The target is the protein with UniProt accession B3QQE0.

Target sequence: MKINLDRTSSGFCIGVQGTIHVAEEKLNQSGELYCLGDVVHNEVEVKRLEALGMETIDIPAFEELRDAEVLIRAHGEPPSTYETARRNNLAITDTTCPVVAKLQKTAKMLHQLGYQVIIYGKKIHPEVIGINGQCNDEGVVIKHPDLSDEAEIAPLDLGRKTALISQTTMDVPGFYELKKNLEKLFAEHGHRNPGTKSGEWMAVRDIDITSEKTGGRAMPELVYKDTICRQVSSRNGKLRDFALANDCIVFAAGRKSSNGQVLYSICKDANPHSYFIEDVDEIQPEWFVGENGKPVESVGICGATSTPMWLLEKVANYIGKTFGDDSGNPDA

Starting nanobody, numbered sequentially along the chain: EVQLVESGGGVVQPGRSLRLSCAASGFTFDDYAMHWVRQAPGKGLEWIGNIYWSGSTFYNPSLKSLVTISRDDSTNTLYLQMNSLRAEDTAIYYCARYHLEGDSFDYWGKGTLVTVSS

Computed backbone of the complex, before any changes:
Amino acid sequence: MKINLDRTSSGFCIGVQGTIHVAEEKLNQSGELYCLGDVVHNEVEVKRLEALGMETIDIPAFEELRDAEVLIRAHGEPPSTYETARRNNLAITDTTCPVVAKLQKTAKMLHQLGYQVIIYGKKIHPEVIGINGQCNDEGVVIKHPDLSDEAEIAPLDLGRKTALISQTTMDVPGFYELKKNLEKLFAEHGHRNPGTKSGEWMAVRDIDITSEKTGGRAMPELVYKDTICRQVSSRNGKLRDFALANDCIVFAAGRKSSNGQVLYSICKDANPHSYFIEDVDEIQPEWFVGENGKPVESVGICGATSTPMWLLEKVANYIGKTFGDDSGNPDA
Amino acid sequence: EVQLVESGGGVVQPGRSLRLSCAASGFTFDDYAMHWVRQAPGKGLEWIGNIYWSGSTFYNPSLKSLVTISRDDSTNTLYLQMNSLRAEDTAIYYCARYHLEGDSFDYWGKGTLVTVSS
Repeated sequence: MKINLDRTSSGFCIGVQGTIHVAEEKLNQSGELYCLGDVVHNEVEVKRLEALGMETIDIPAFEELRDAEVLIRAHGEPPSTYETARRNNLAITDTTCPVVAKLQKTAKMLHQLGYQVIIYGKKIHPEVIGINGQCNDEGVVIKHPDLSDEAEIAPLDLGRKTALISQTTMDVPGFYELKKNLEKLFAEHGHRNPGTKSGEWMAVRDIDITSEKTGGRAMPELVYKDTICRQVSSRNGKLRDFALANDCIVFAAGRKSSNGQVLYSICKDANPHSYFIEDVDEIQPEWFVGENGKPVESVGICGATSTPMWLLEKVANYIGKTFGDDSGNPDA
Repeated sequence: EVQLVESGGGVVQPGRSLRLSCAASGFTFDDYAMHWVRQAPGKGLEWIGNIYWSGSTFYNPSLKSLVTISRDDSTNTLYLQMNSLRAEDTAIYYCARYHLEGDSFDYWGKGTLVTVSS
């Protein structure tokens, strides 16, 4: 019986996992750490870290804090936060997710190139606050792709060269609906990229922005960059392929995990011999017996974005020792 | 205080349609993706689908031809339309609020029972 562990599509987002890990390491070293805002939106986890010496602070307390160490969360902060930290002699432990950090750089560069930056996102969301801070808070934040909210669109200058980007966690269909509606709105105002009949905006990449060119040509007036993180949708396809490649699937996640439930539904649809567990004590021996009464030939082990890799390894080891062909074990 | 209250459940004959409602209060409804989840007797939770504030919907692949999720942000109400009901659709139906940063459903309703029976 072959045991296959999905190391590519399972486990925490690096940003969230990294933030908690860094916080724990700092607390183990010094026994104290300030965190600007809740480290995660989970009261149990926040209280656990506070018992280790972490203190959660808000912006007013941060502005008065001096000569201390402060952790920056995965969603990042606007430039003004870092300036306050410098002014107050604060040591910053920055755990901004690399994907978010890249998006902040993209927004800054587009703004420096003179683009009106439109952000598909939620205006009060910390990620959007950080992104818009890179644009001197001049970015136009739109949450409703159908342009039905007049207050959202009132700041738009339809004659200005314009770039559309997104908060990383927005929905893909909404982003492209917004793109289509903006193309129509700008074209009705008489603003289109030169040489286009449809008024389409041009997709650009980080390399295009950095070089100020697309395919060797100057960047056009109307552009977009799809900055939505595909971690979930990329995992859907890869997870389906993984489920199809194994005779049975053991999926490990918390039952209350929303991502866990969504991803398990993908596994179950692809392979009816998929089984949901929270830990090894839920594993049933009959899962590994084929219809012919012989052991299944392969077992796939996977989990949600919230499933730590050590749990998946624990599951793999348990199945291998309990149900596996283990005749070659040198330490028996 | 965040509250989610499901309604519209009851006994329904196979092949019929049913629309469930979820009344939300105590938070800014249009800031959240909302989900429907069900639990059949003696079974685990089964995710039905979700809907974003944009109106975008995603469904459990096994159910997507049978259900439609909608929302009315002016009345803070989430809906689940179910068609061609089968006995296997007998379950307690919950609405849930998605906690984006915590990867969890942070608030649930009490559920509404749907029984599909001849």

All structures and binding outcomes described here were predicted by computation, and none was measured in an experiment.

The first trial made W53→M/H99→L, in the binder's CDR2 and CDR3 loops, and the model reported binding as poor as before. The changes replaced two rings with flexible or branched hydrophobic side chains. Neither this variant nor the starting nanobody could be placed reliably on the target, so there were no contacts to compare. The starting sequence remained the working design.

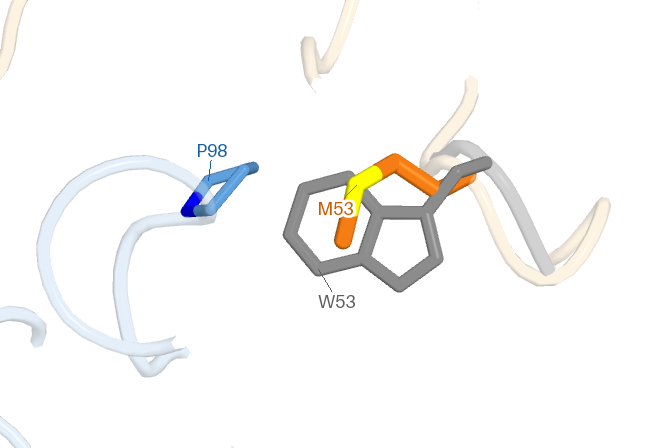
W53→M near target P98, with the earlier binder overlaid on the new pose, the old side chain in gray, the new one in orange and target residues in blue. The close-ups each come from a single predicted structure, whose polar contacts are dashed; only those that persist from model to model count as bonds in the text.

For H99→T/F105→S, both in CDR3, the predicted difference in binding was nil. Smaller, polar side chains at these positions still left the nanobody without a dependable binding mode, and neither change was kept.

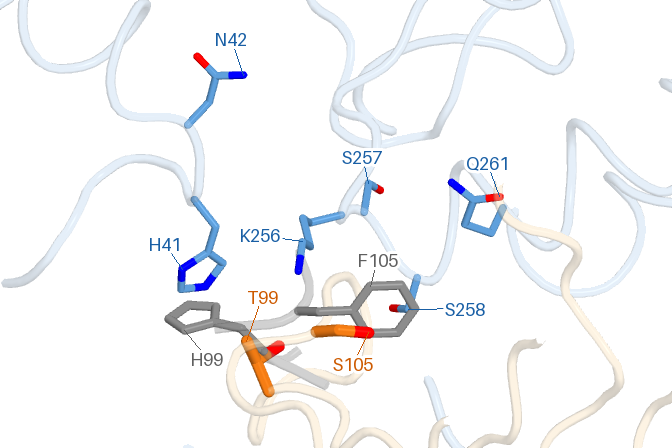
H99→T/F105→S with target H41, N42, K256, S257, S258 and Q261.

With S56→R/Y98→V built in, the nanobody was predicted to be a far tighter partner. It now took up a defined position, with R56 in CDR2 resting against target P173 and V98 in CDR3 against target S258. Valine may have fitted where the bulky tyrosine could not, or the long arginine may have supplied useful reach, but this trial could not separate the two ideas. Both changes entered the working design.

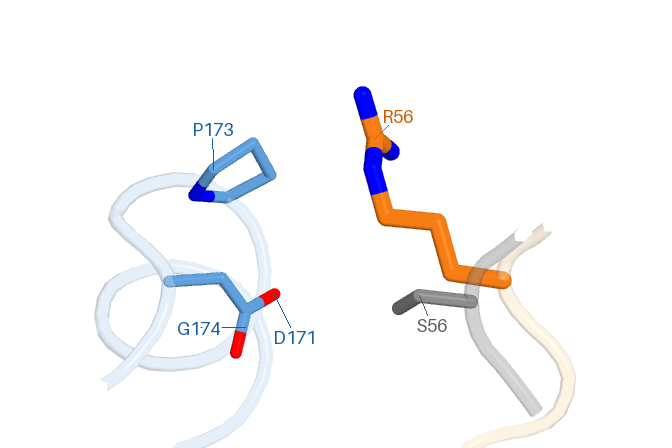
S56→R with target D171, P173 and G174.

Frankly, the next variant, N50→Y/R56→S in CDR2, looked like a wash in the predictions. Binder N50 had made no consistent contact, whereas Y50 reached the hydrophobic target V262. Position 56 exchanged its packing against target P173 for a hydrogen bond to target D171, which binder S54 also engaged. Elsewhere, binder F58 gained target V262 and I266, while binder L45 and W108 lost target R255 and K256. The pose survived without arginine, which suggested that Y98→V had mattered more in the previous trial, although Y50 could have compensated. The working design kept N50 and R56.

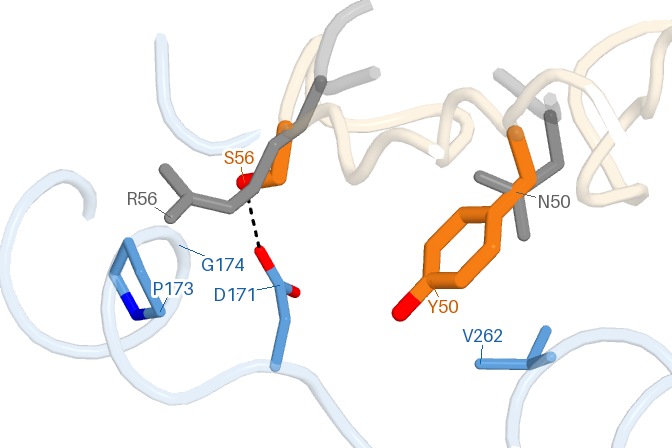
N50→Y/R56→S with target D171, P173, G174 and V262.

For S62→K/S104→E, the model returned essentially unaltered binding. Framework position 62 only grazed target D269 before and after, and CDR3 position 104 stayed at the fringe of target K256, S257 and S258. Each new charge complemented a nearby target residue, yet neither formed a salt bridge. Opposite charges that remain surrounded by water often contribute little. A few contacts came and went elsewhere, and the working design stayed as it was.

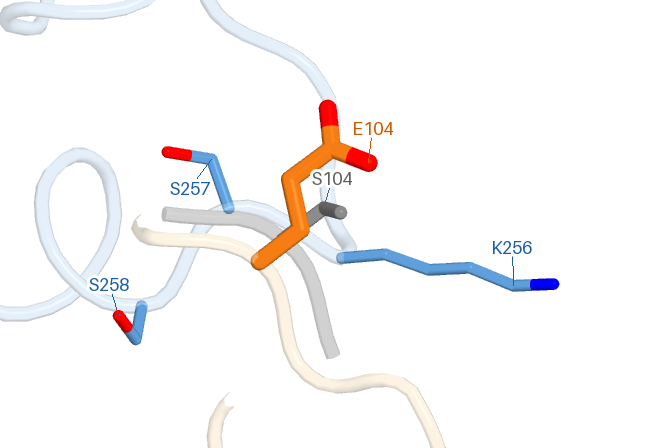
S104→E with target K256, S257 and S258.

The computed effect of E101→Y/D103→Q, in CDR3, was a large decrease in binding. Binder E101 had formed a salt bridge with target R73, lain against target H41 and P126, and hydrogen-bonded to H41 through its backbone. Binder D103 had made backbone hydrogen bonds to target S258, a further bond to T305 and a contact with N259. With both carboxylates removed, no reliable pose remained. These polar sites probably needed at least one of the acids, since neither tyrosine nor glutamine could replace the charge. The changes were discarded.

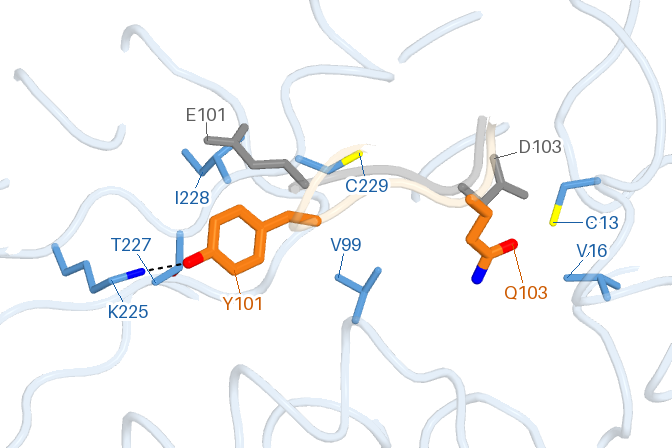
E101→Y/D103→Q with target C13, V16, V99, K225, T227, I228 and C229, the earlier binder overlaid on the new pose.

Once Y52→R/S104→E/F105→W was introduced, the target was expected to find the nanobody a tighter partner. The contacts did not explain why. Position 52 in CDR2 had no lasting contact as either residue, and E104 remained peripheral. In CDR3, W105 preserved the main-chain hydrogen bond to target K256 and the packing against K256, S258 and Q261, but no longer lay against S257. Binder V98 also lost target S258. No single change could be credited, and all three passed into the working design.

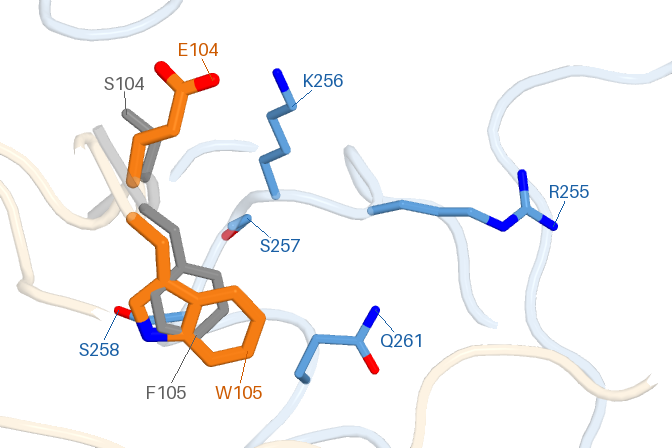
S104→E/F105→W with target R255, K256, S257, S258 and Q261.

The D30→L/L100→S/D103→S variant looked, by prediction, like a long step backward. It no longer settled into a trustworthy pose, and each change had removed a different kind of interaction. D30 in CDR1 had paired with the charge of target K143 and touched H144. In CDR3, L100 had offered a hydrophobic surface to target I124 and H125, while D103 had hydrogen-bonded to target S257, S258 and S306. This was a second collapse involving D103, consistent with an anchoring role, but other changes accompanied it both times. The working design was retained.

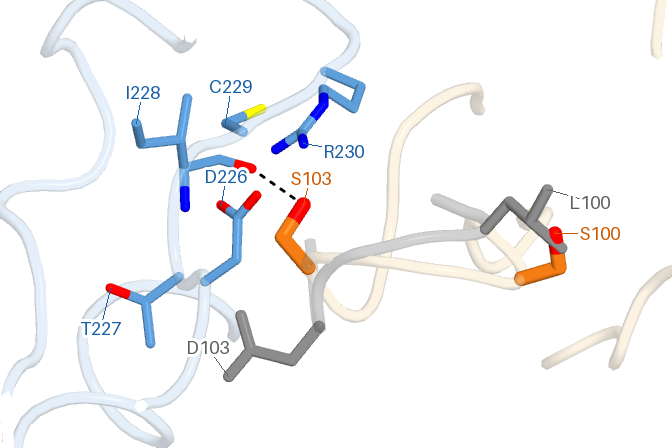
L100→S/D103→S with target D226 through R230, the earlier binder overlaid on the new pose.

Modelling A33→D/R56→S gave about the same binding as the working design. In CDR1, A33 had made no regular contact, and D33 merely brushed target K122. Binder R56, which by now had a salt bridge to target D171 as well as its contact with P173, gave way to a serine with no stable partner. Among other shifts, binder H35 gained target S258, and binder W53 gained target Y120 while losing a hydrogen bond to the target K143 backbone. The arginine's salt bridge therefore seemed replaceable, but the changes were not carried forward.

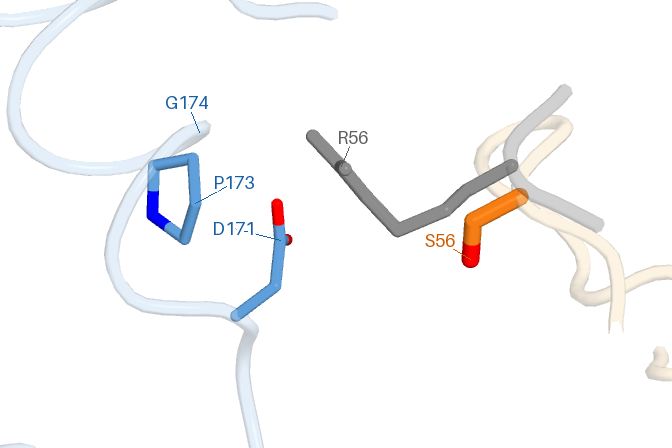
R56→S with target D171, P173 and G174.

For D31→L/W105→E, predicted binding fell steeply. D31 in CDR1 had made a salt bridge to target K143, a backbone hydrogen bond to K122 and a contact with I124, and leucine could not supply its charge. Binder W105 had spread its ring over target K256, S258 and Q261. Glutamate might seem a good neighbor for that lysine, but it lacks a broad packing face. Either loss could account for the variant having no dependable pose, and the pair was dropped.

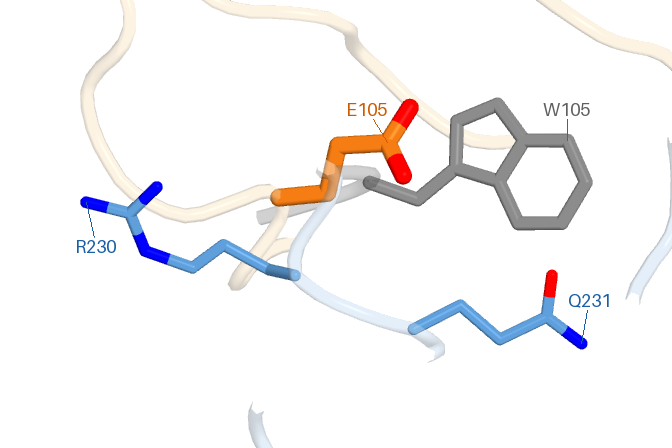
W105→E with target R230 and Q231, the earlier binder overlaid on the new pose.

With R52→K/R56→S/W105→F in place, the nanobody was modelled as a tighter partner. Binder K52 lay against target D171, where R52 had found no steady hold. S56 replaced the arginine's salt bridge and P173 contact with a hydrogen bond to D171, and binder S54 added another. F105 kept the main-chain bond to target K256 and traded Q261 for S257. Binder V98 regained target S258, although W53 lost its bond to the target K143 backbone.

A lysine and two small hydroxyl groups plausibly suited the target's aspartate well. Since R56→S had brought no gain in two earlier combinations, the benefit probably depended on the accompanying changes. This variant became the working design.

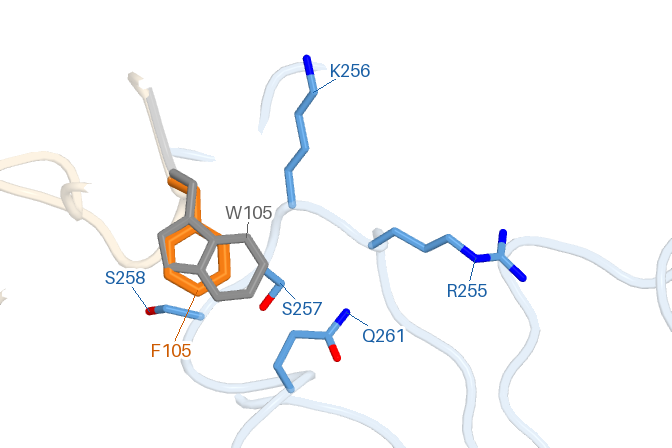
W105→F with target R255, K256, S257, S258 and Q261.

In plain terms, T28→R/K52→Y/L100→I was a draw in predicted binding. Binder Y52 met target D171 as lysine had, so a positive charge did not appear essential there. I100 kept leucine's contacts with target K122 and I124 and added a backbone hydrogen bond to H125. In CDR1, however, R28 put a positive charge near target K143, which threonine had only skimmed, and binder D30 lost its packing against K143 and H144. New hydrogen bonds elsewhere may have offset those costs. The working design did not change.

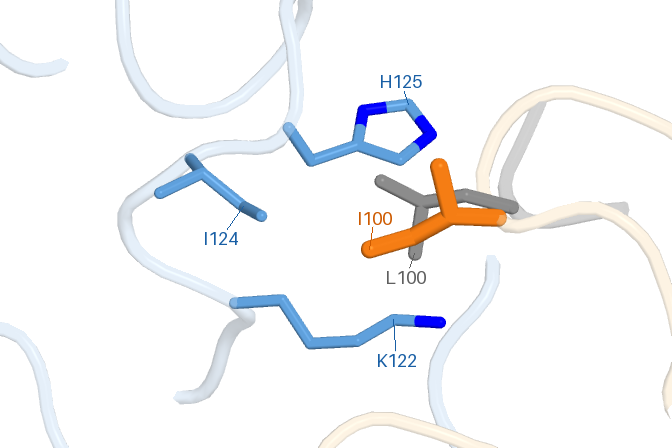
L100→I with target K122, I124 and H125.

The model's result for K52→Y/H99→D/L100→I was severely impaired binding. Binder Y52 still met target D171, and I100 still met target K122 and I124. Both changes had been tolerated in the preceding trial, so suspicion fell on H99→D. Histidine had only lightly touched target H41, and aspartate found no steady partner. Farther away, binder D30 lost its salt bridge to target K143, while a few other contacts appeared. An extra acid in an already acidic CDR3 may have disturbed the loop, though the local contacts did not establish this. The variant was set aside.

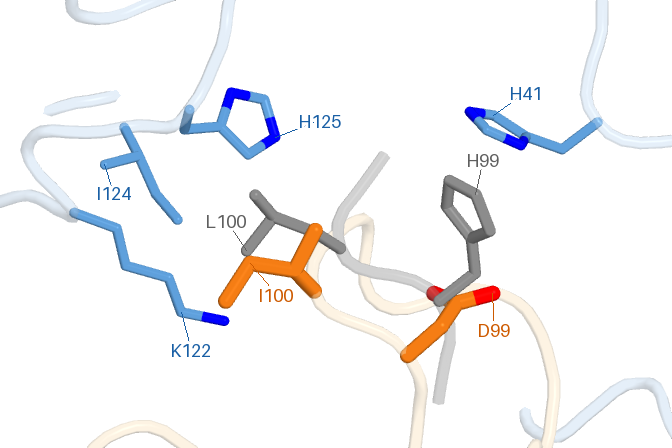
H99→D/L100→I with target H41, K122, I124 and H125.

The computed shift for D30→N/F58→V/E104→N was a large loss of binding, with no reliable pose left. Asparagine at binder position 30 could not preserve the salt bridge to target K143. In CDR2, valine offered much less surface than F58 had laid across target V262 and I266. Binder E104 had made only glancing contacts, so the first two changes were the likelier causes, although none was tested alone. None was kept.

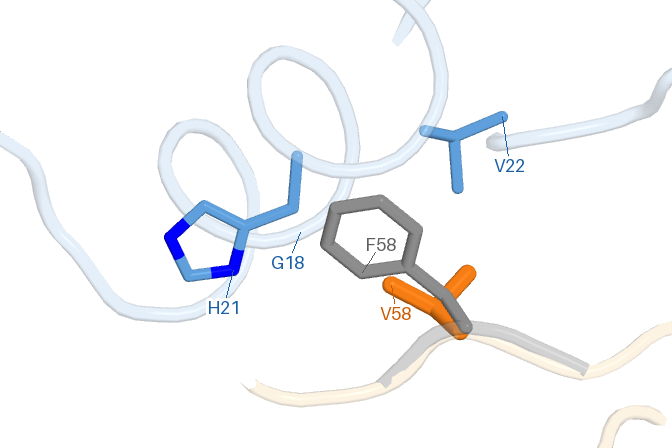
F58→V with target G18, H21 and V22, the earlier binder overlaid on the new pose.

The best design overall was the one produced by R52→K/R56→S/W105→F. It had a confidently modelled interface and was predicted to bind far better than the start. Because positions 56 and 105 had returned to their original residues, its net changes were Y52→K/Y98→V/S104→E.

Final sequence: EVQLVESGGGVVQPGRSLRLSCAASGFTFDDYAMHWVRQAPGKGLEWIGNIKWSGSTFYNPSLKSLVTISRDDSTNTLYLQMNSLRAEDTAIYYCARVHLEGDEFDYWGKGTLVTVSS

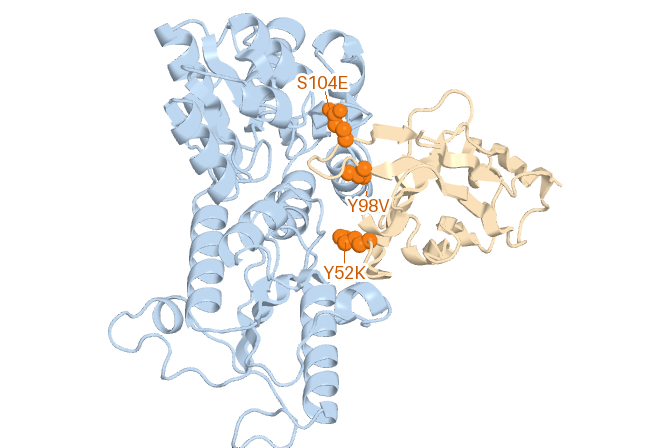
The whole final complex, with the target in pale blue, the binder in pale orange and the side chains that differ from the start as orange spheres.

Against this target, the predictions favored a CDR3 that combined well-placed acids with hydrophobic packing. Binder E101 paired with target R73, and D103 hydrogen-bonded to target S257, S258 and S306. Around them, the preferred side chains were a compact valine at 98 against target S258, leucine or isoleucine at 100 against target K122 and I124, and an aromatic ring at 105 beside target K256 and S258.

Outside CDR3, they favored acids at binder positions 30 and 31 for target K143, and serines at 54 and 56, with lysine or tyrosine at 52, around target D171. Large rings provided further packing, with binder W53 on target K122, K143 and M170, and binder W47 and F58, helped by N60 and P61, along the target helix bearing V262, S265 and I266.

The predictions disfavored combinations that removed the contacting acids or stripped hydrophobic bulk from binder positions 58, 100 or 105, and probably aspartate at 99 as well. Simply placing a complementary charge at the rim gave no dependable gain. Since every trial changed several residues, these preferences were better supported as a pattern than for any one position.